Researcher: The binder covers a surface of strands, loops and a short helical stretch, rich in leucine, isoleucine and tyrosine, on the Major tropism determinant N-terminal domain-containing protein.

The target sequence is MAQIIQHRRDTKANWEQYDPVLAAGEVAVQTDTYQIKVGDGVKKWSELPFVSFGLLDNPEGYFETLSITGVVYDANNMPTEITFSNGSKALYTYDAATGLLTETDYTKEDGTTVFYKVQYTYDTNNLLTSVTRSYV

The starting minibinder is SKQRAITAFASHLMVAGVDPEEAEEFAKELAKASPEERRRLFRRFMRSHDLSRRARELLEFAFDPFMDALRQ

Folding the sequences together gives this model.
Amino acid sequence: MAQIIQHRRDTKANWEQYDPVLAAGEVAVQTDTYQIKVGDGVKKWSELPFVSFGLLDNPEGYFETLSITGVVYDANNMPTEITFSNGSKALYTYDAATGLLTETDYTKEDGTTVFYKVQYTYDTNNLLTSVTRSYV
Amino acid sequence: SKQRAITAFASHLMVAGVDPEEAEEFAKELAKASPEERRRLFRRFMRSHDLSRRARELLEFAFDPFMDALRQ
């Protein structure tokens, strides 16, 4: 016997009206836009972001969609940290001897947990030769 | 040093997607240019390249430190 299992679902208007706390892992479907939120057991529906598969598959592209709210510079006045509107950060690492940008680290929304890295390598003439992407 | 600053700025250009040899040449061109011409050259360069919004923003953040390093 085939069964149909439907996730908790409602229109945008009804979700906004009721604005419930979603249980941890509870999937909530917004039926008029085909968008999804996943509960954390604490935040109301209106306080949760829509699920974006771009962060999981294309972190750099996801961060392109966010506004920058802060920049931090090191003692050499080079940018070392960019804060995004969601609290995530991009962290920049420079080679102490040459000044080459060697790594960009991306954090989760807590601004501290690194989950994605982009590493740069250069030839003996300091010309970029590879870009390596990895999940932590 | 001025060379370290040129190298750092060129690496930002390369990471932004600029051809590595072109990036190095432009960073050197900025260093040789008069201070009053540098912002104009940078704006022209940015208009002539199809870079992402984030790449443009990072380069703007890197530009002022580069100019400061060249004054020393």
């Amino acid at each position: 016997m085939a069964q149909i299992i439907q996730h908790r679902r409602d229109t945008k208007a009804n979700w906004e009206q009721y604005d419930p706390v979603l249980a941890a892992g509870e999937v909530a479907v917004q039926t008029d836009t085909y968008q999804i939120k996943v509960g954390d057991g604490v935040k109301k529906w209106s306080e949760l972001p829509f699920v974006s598969f771009g962060l999981l598959d294309n972190p750099e592209g996801y961060f392109e969609t966010l506004s920058i709210t802060g920049v931090v510079y090191d003692a050499n006045n080079m940018p070392t940290e960019i804060t995004f509107s969601n609290g995530s950060k991009a962290l920049y690492t420079y080679d102490a001897a040459t000044g080459l940008l060697t790594e960009t680290d991306y954090t989760k929304e807590d601004g501290t947990t690194v989950f994605y890295k982009v590493q740069y390598t250069y030839d003996t003439n300091n010309l970029l030769t590879s870009v390596t992407r990895s999940y932590v | 040093s001025k060379q370290r600053a040129i190298t750092a700025f060129a690496s930002h250009l390369m990471v932004a997607g600029v051809d590595p040899e072109e990036a190095e040449e432009f960073a050197k061109e900025l260093a040789k240019a008069s201070p009053e011409e540098r912002r104009r050259l940078f704006r022209r360069f940015m208009r002539s390249h199809d870079l992402s919004r984030r790449a443009r923003e990072l380069l703007e953040f890197a530009f002022d430190p580069f100019m400061d390093a060249l004054r020393q």

Modeller: All structures and outcomes here are computed, and none has been tested experimentally.

Researcher: The binder's P65, in helix 4, rests against target Y73 and N77. What does P65I do?

Modeller: It ranks far lower than the parent sequence, the best design so far, and has no reliable pose. A branched side chain may crowd this spot.

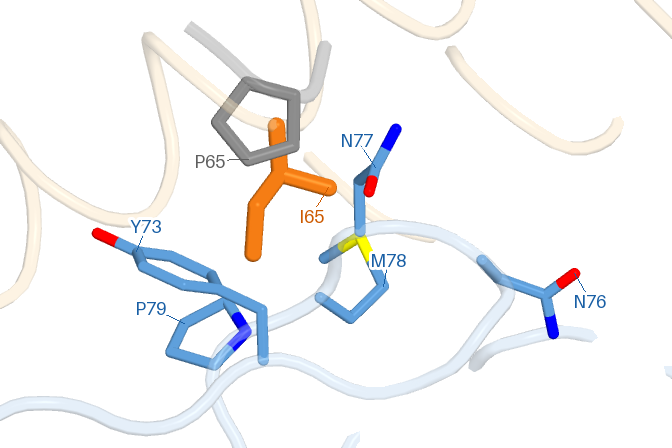
P65I near target Y73 and N77, overlaid on the parent's pose, with the old side chain gray, the new one orange and target residues blue. Dashes in these pictures mark polar contacts in a single prediction; the description keeps to bonds found in a majority of the models.

Researcher: And L58Y? That leucine, also in helix 4, touches target P79 and Y92.

Modeller: The candidate underperforms badly in silico, with no convincing placement. Tyrosine may be too long for the space.

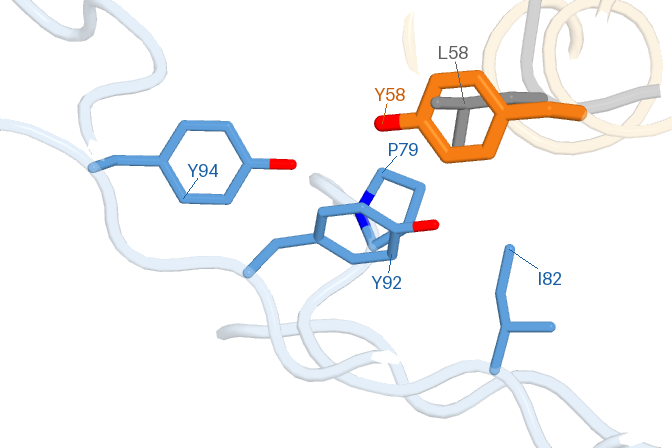
L58Y with target P79, I82 and Y92.

Researcher: In helix 1, T7 touches target L100, and H12 lies against target Y94 and hydrogen-bonds to it. How do T7V and H12Y fare together?

Modeller: Far below the parent sequence. The binding mode is uncertain, and neither mutation can be blamed alone.

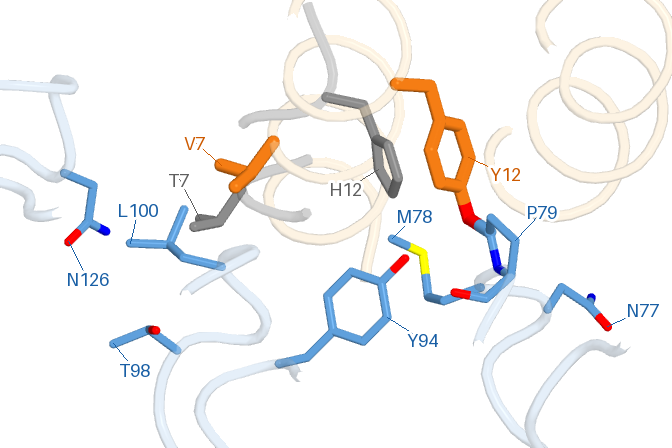
T7V and H12Y with target Y94 and L100.

Researcher: What about A8V, where helix 1 meets target M78?

Modeller: It ranks much lower, without a dependable pose. There is perhaps little room for two extra methyl groups.

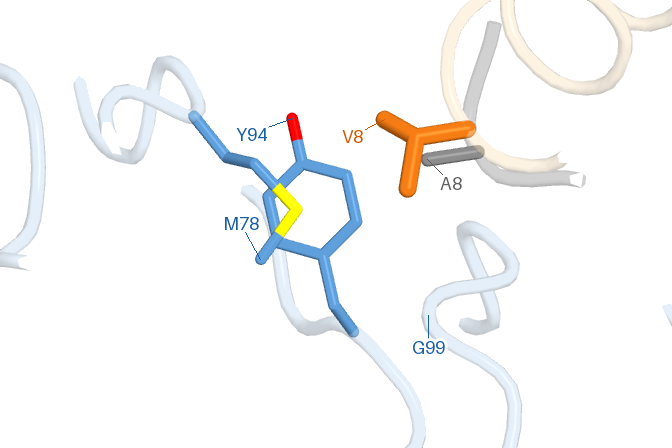
A8V with target M78 and Y94.

Researcher: The binder's S11 sits against target L100, L101 and Y122, hydrogen-bonding to the L101 backbone. What happens with S11W?

Modeller: It underperforms by a wide margin and finds no clear position on the target. Tryptophan removes the hydroxyl and probably overfills a snug site.

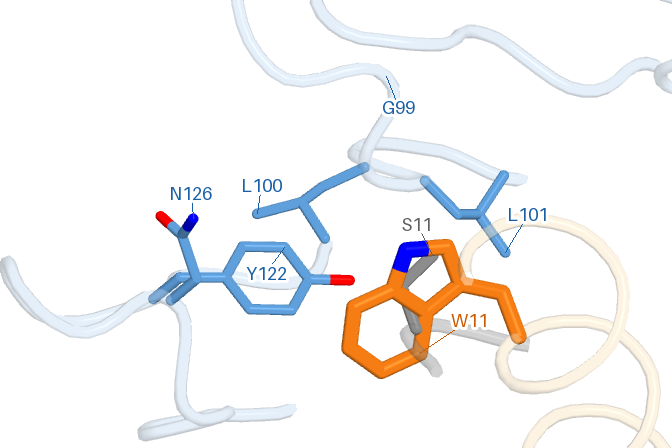
S11W with target L100, L101 and Y122.

Researcher: In helix 4, R53 hydrogen-bonds to the backbone of target E64 and L66, while the binder's D68 grazes target N77. What of R53H with D68Y?

Modeller: The pair ranks far lower. With no trustworthy pose and two simultaneous mutations, the cause stays open.

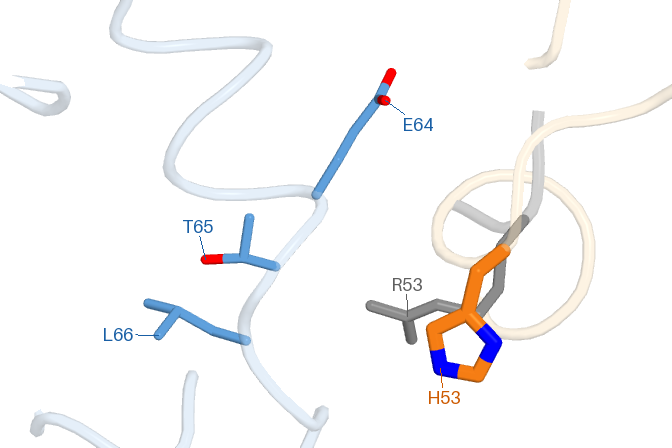
R53H with target E64, T65 and L66.

Researcher: How does H12W do, replacing the histidine bonded to target Y94?

Modeller: It outperforms the parent sequence by a large margin in silico and takes its place. W12 keeps the Y94 contact and hydrogen bond and adds target P79, Y92 and L101. Binder L58 gains target I82, although some hydrogen bonds to target E64 and L66 disappear. The indole probably fills a hydrophobic hollow while retaining a ring NH, which tyrosine lacks.

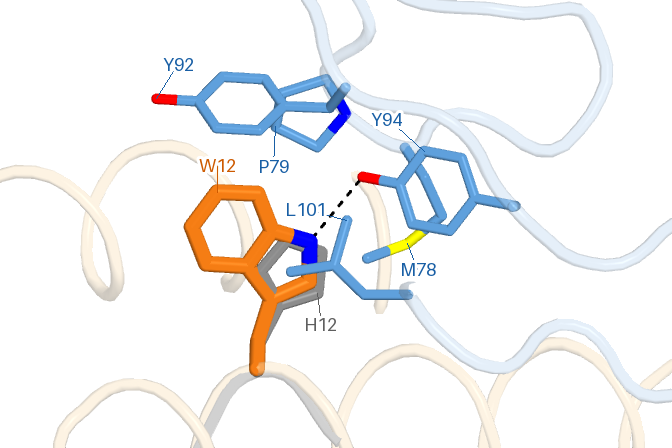
H12W with target P79, Y92, Y94 and L101.

Researcher: Binder T7 now touches target T98 and L100. Binder R54 lies against target E64 and I68 and bonds to the backbone of F63 and L66. What about T7N with R54L?

Modeller: This candidate ranks higher, and both mutations carry forward. N7 hydrogen-bonds to the T98 backbone and keeps L100. L54 trades arginine's bonds for added packing against target F63 and F84, and its backbone bonds to E64, as does binder S52. An amide plausibly suits the loop and leucine the nonpolar patch, but their contributions cannot be separated.

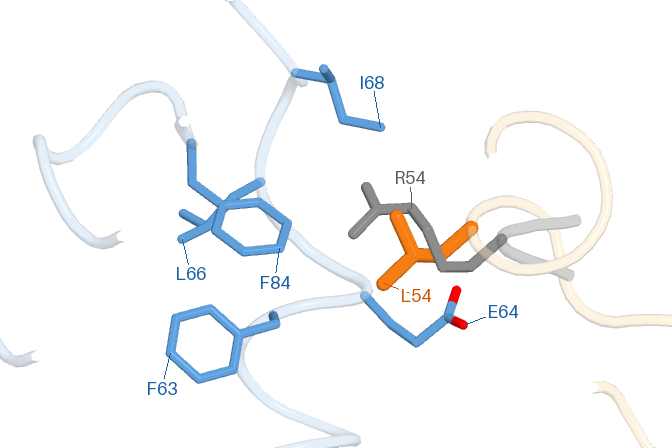
R54L with target F63, E64, I68 and F84.

Researcher: In helix 2, E24 leans on target L127. Does E24Q matter?

Modeller: It ranks about level, so the parent sequence stays. Q24 keeps L127 and bonds to the backbone of target N126, with no evident benefit.

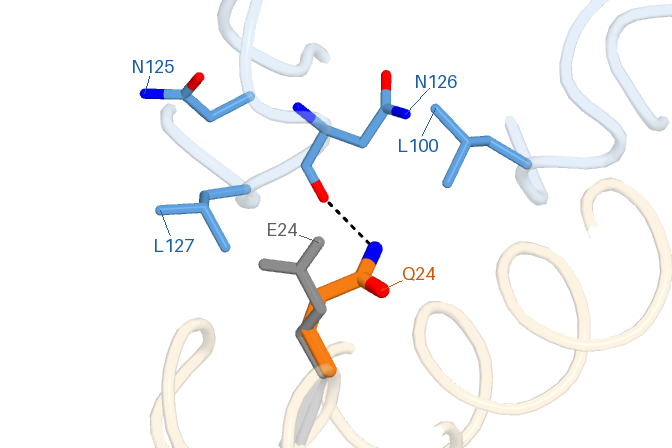
E24Q with target N126 and L127.

Researcher: R4, in helix 1, bonds to the backbone of target A96 and touches T98 and G99. And R4K?

Modeller: The ranking hardly moves, and R4 stays. Lysine preserves those interactions and adds target A97, apparently serving just as well.

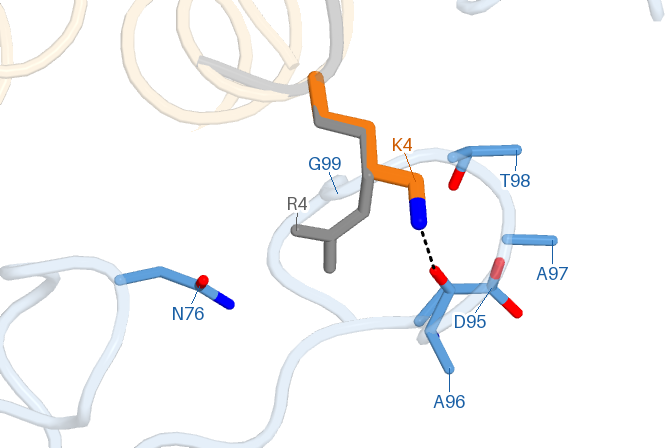
R4K with target A96, A97, T98 and G99.

Researcher: P20 in helix 2 also contacts target L127. What does P20A give?

Modeller: A tie, so it is not adopted. Alanine still reaches L127, suggesting that the ring is dispensable.

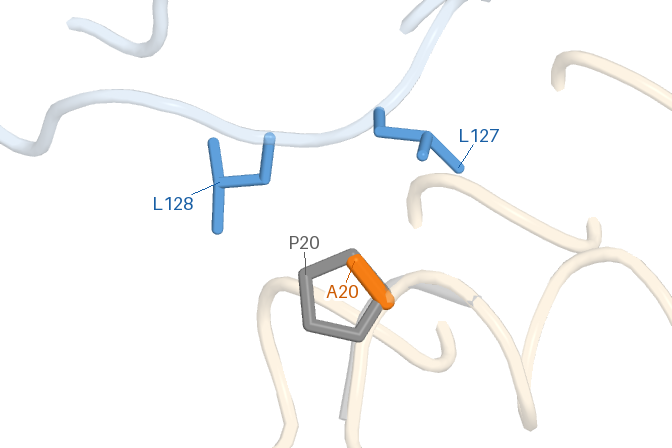
P20A with target L127 and L128.

Researcher: And R4L, replacing the arginine along the target's A96 to G99 loop?

Modeller: It performs like the parent sequence, which stands. Leucine touches only T98, so the charge and hydrogen bond seem optional.

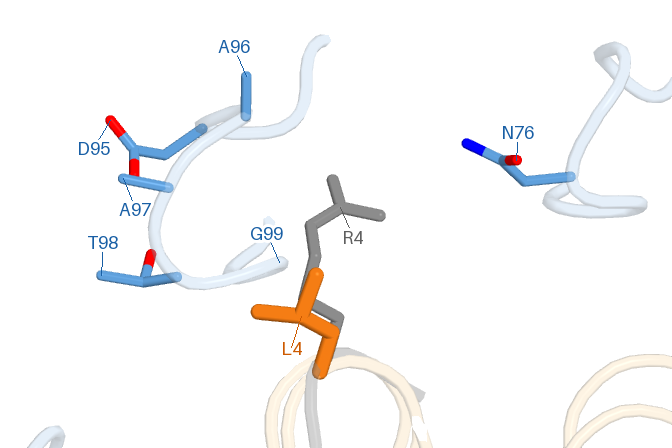
R4L with target A96, T98 and G99.

Researcher: What about R53K, given that arginine's bonds to the backbone of target E64 and L66?

Modeller: The two rank alike, and R53 remains. Lysine only brushes E64, so those bonds appear to contribute little.

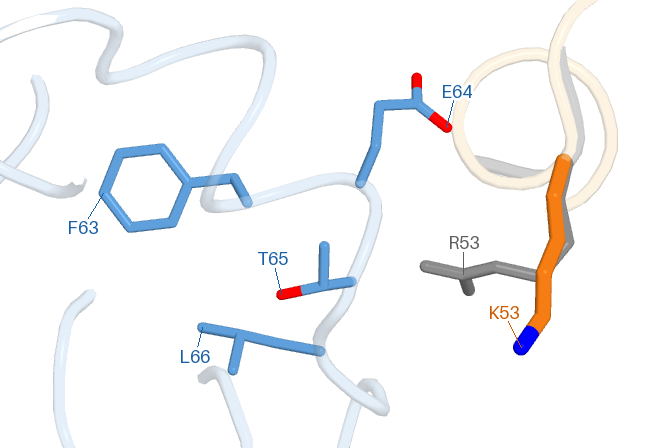
R53K with target E64 and L66.

Researcher: E21, in helix 2, lies against target L127. How does E21L fare?

Modeller: It draws level and is left aside. Leucine keeps that contact, and its greater hydrophobicity brings no apparent reward.

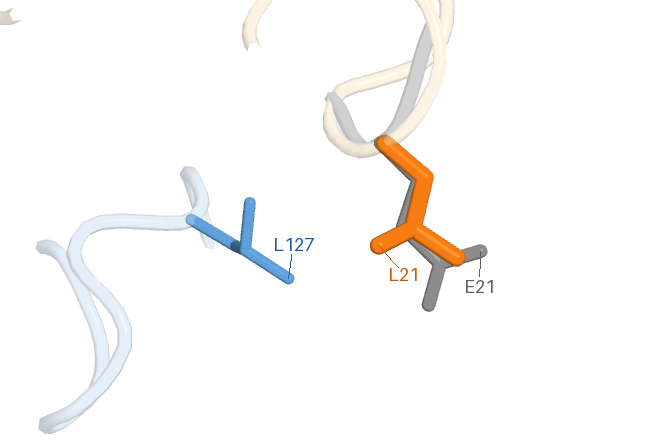
E21L with target L127.

Researcher: What does P65G do to the binder's proline beside target Y73 and N77?

Modeller: It outperforms the parent sequence in silico and replaces it. Glycine only skims target Y73, N77 and M78, but binder W12 regains target P79, lost with T7N and R54L, and binder D68 settles against N77. Removing the ring may let helix 4 seat better, consistent with isoleucine's poor showing.

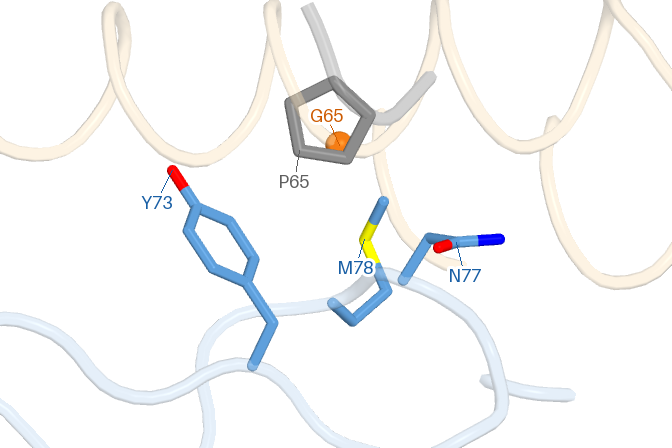
P65G with target Y73, N77 and M78.

Researcher: In helix 4, E57 contacts target I68, and G65 has those faint contacts. What about E57W with G65M?

Modeller: The candidate ranks lower. W57 meets target V71, P79 and I82, and M65 meets M78, but the binder shifts. Its R4 and N7 lose their bonds to target A96 and T98 and move toward T124, N125 and N126. Added bulk at either position could displace it.

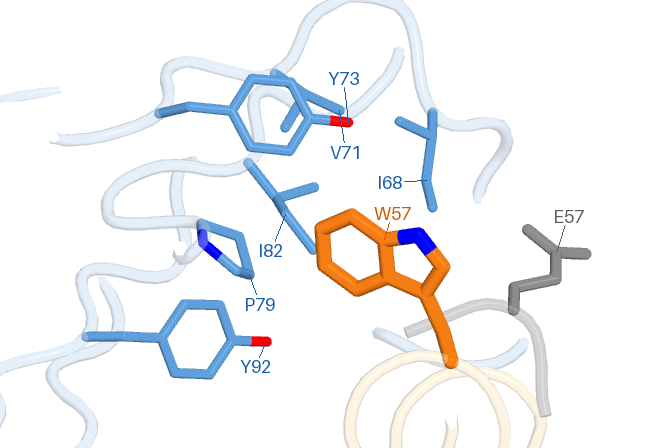
E57W with target I68, V71, P79 and I82.

Researcher: E36 in helix 3 has no lasting target contact. F61 in helix 4 touches target I68, V71 and I82, and its backbone bonds to Y73. How do E36S and F61L do?

Modeller: They leave the ranking essentially unchanged, and neither is kept. S36 stays off the interface and L61 loses only I82. Binder L58 and A62 gain target I68 and P79 respectively, perhaps compensating.

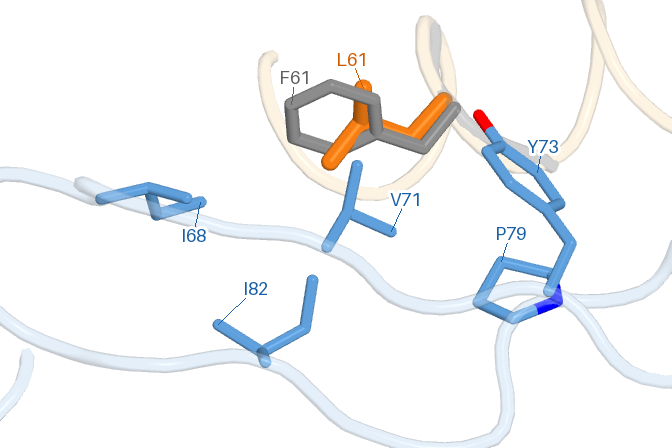
F61L with target I68, V71 and I82.

Researcher: And P20A, beside target L127, now that the parent sequence carries G65?

Modeller: Again it ranks level, and P20 stays. Alanine maintains the contact, which seems undemanding.

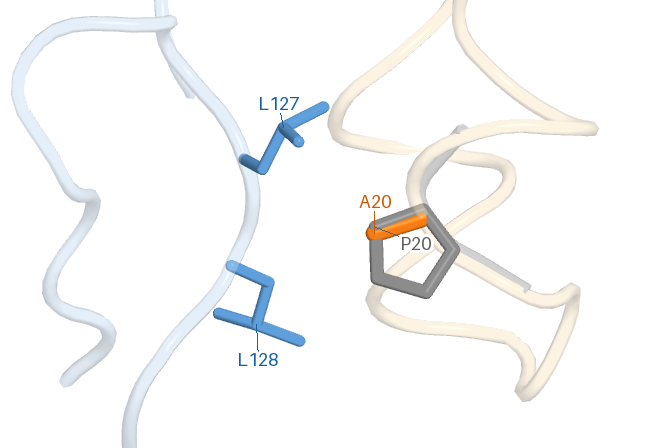
P20A with target L127 and L128.

Researcher: F61 covers target I68, V71 and I82, while binder A62 grazes target M78 and P79. What of F61V with A62Y?

Modeller: The pair underperforms in silico. V61 keeps V71 but swaps I68 and I82 for Y73 and P79. Y62 packs against P79 and Y92 and hydrogen-bonds to Y92. Meanwhile, binder A8, S11 and W12 lose their packing with target M78, L101 and P79, respectively. Tyrosine may intrude on helix 1, or valine may be too small.

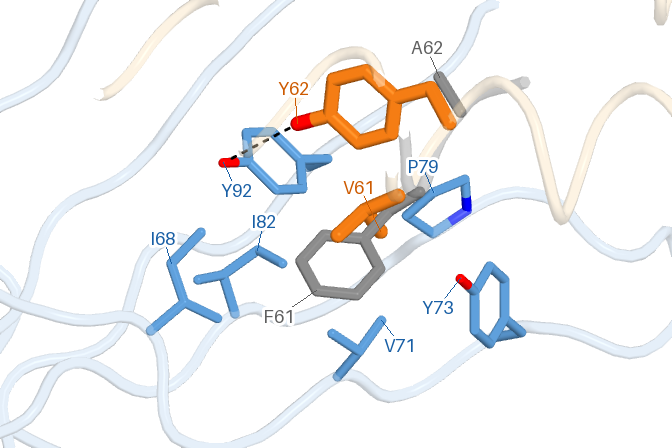
F61V and A62Y with target V71, P79 and Y92.

Researcher: Which design is best overall?

Modeller: The one with T7N, H12W, R54L and P65G, which ranks far above the start and has a confidently predicted interface.

Its sequence is SKQRAINAFASWLMVAGVDPEEAEEFAKELAKASPEERRRLFRRFMRSHDLSRLARELLEFAFDGFMDALRQ

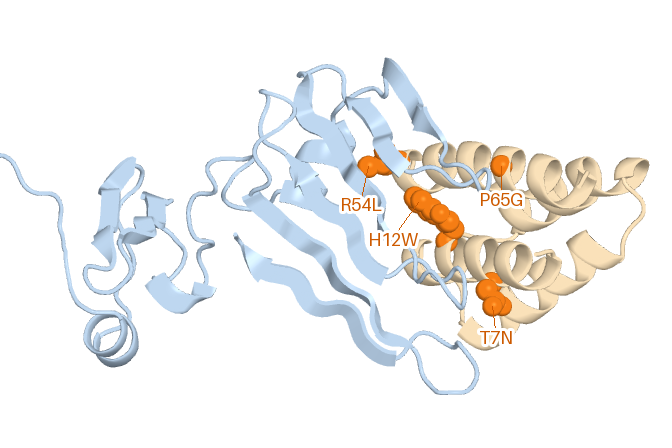
The final complex, with the target pale blue, the binder pale orange and the mutated side chains as orange spheres.

Researcher: What does this target want from a binder?

Modeller: The predictions favor two helices presenting well-fitted nonpolar side chains. In helix 1, that means tryptophan at 12 among target P79, Y92, Y94 and L101, with small A8 and S11 nearby. Binder M14 and V15 cover target Y122 and Y120, though neither was varied. In helix 4, they favor leucine at 58, phenylalanine or leucine at 61, and glycine at 65. Leucine at 54 and a hydrogen-bonding asparagine at 7 are supported as a pair.

Binder positions 4, 20, 21 and 24 tolerate the substitutions tried, and 53 accepts lysine. The predictions argue against extra bulk at 8, 11, 58 and 65, and against new contacts that cost helix 1 its existing ones.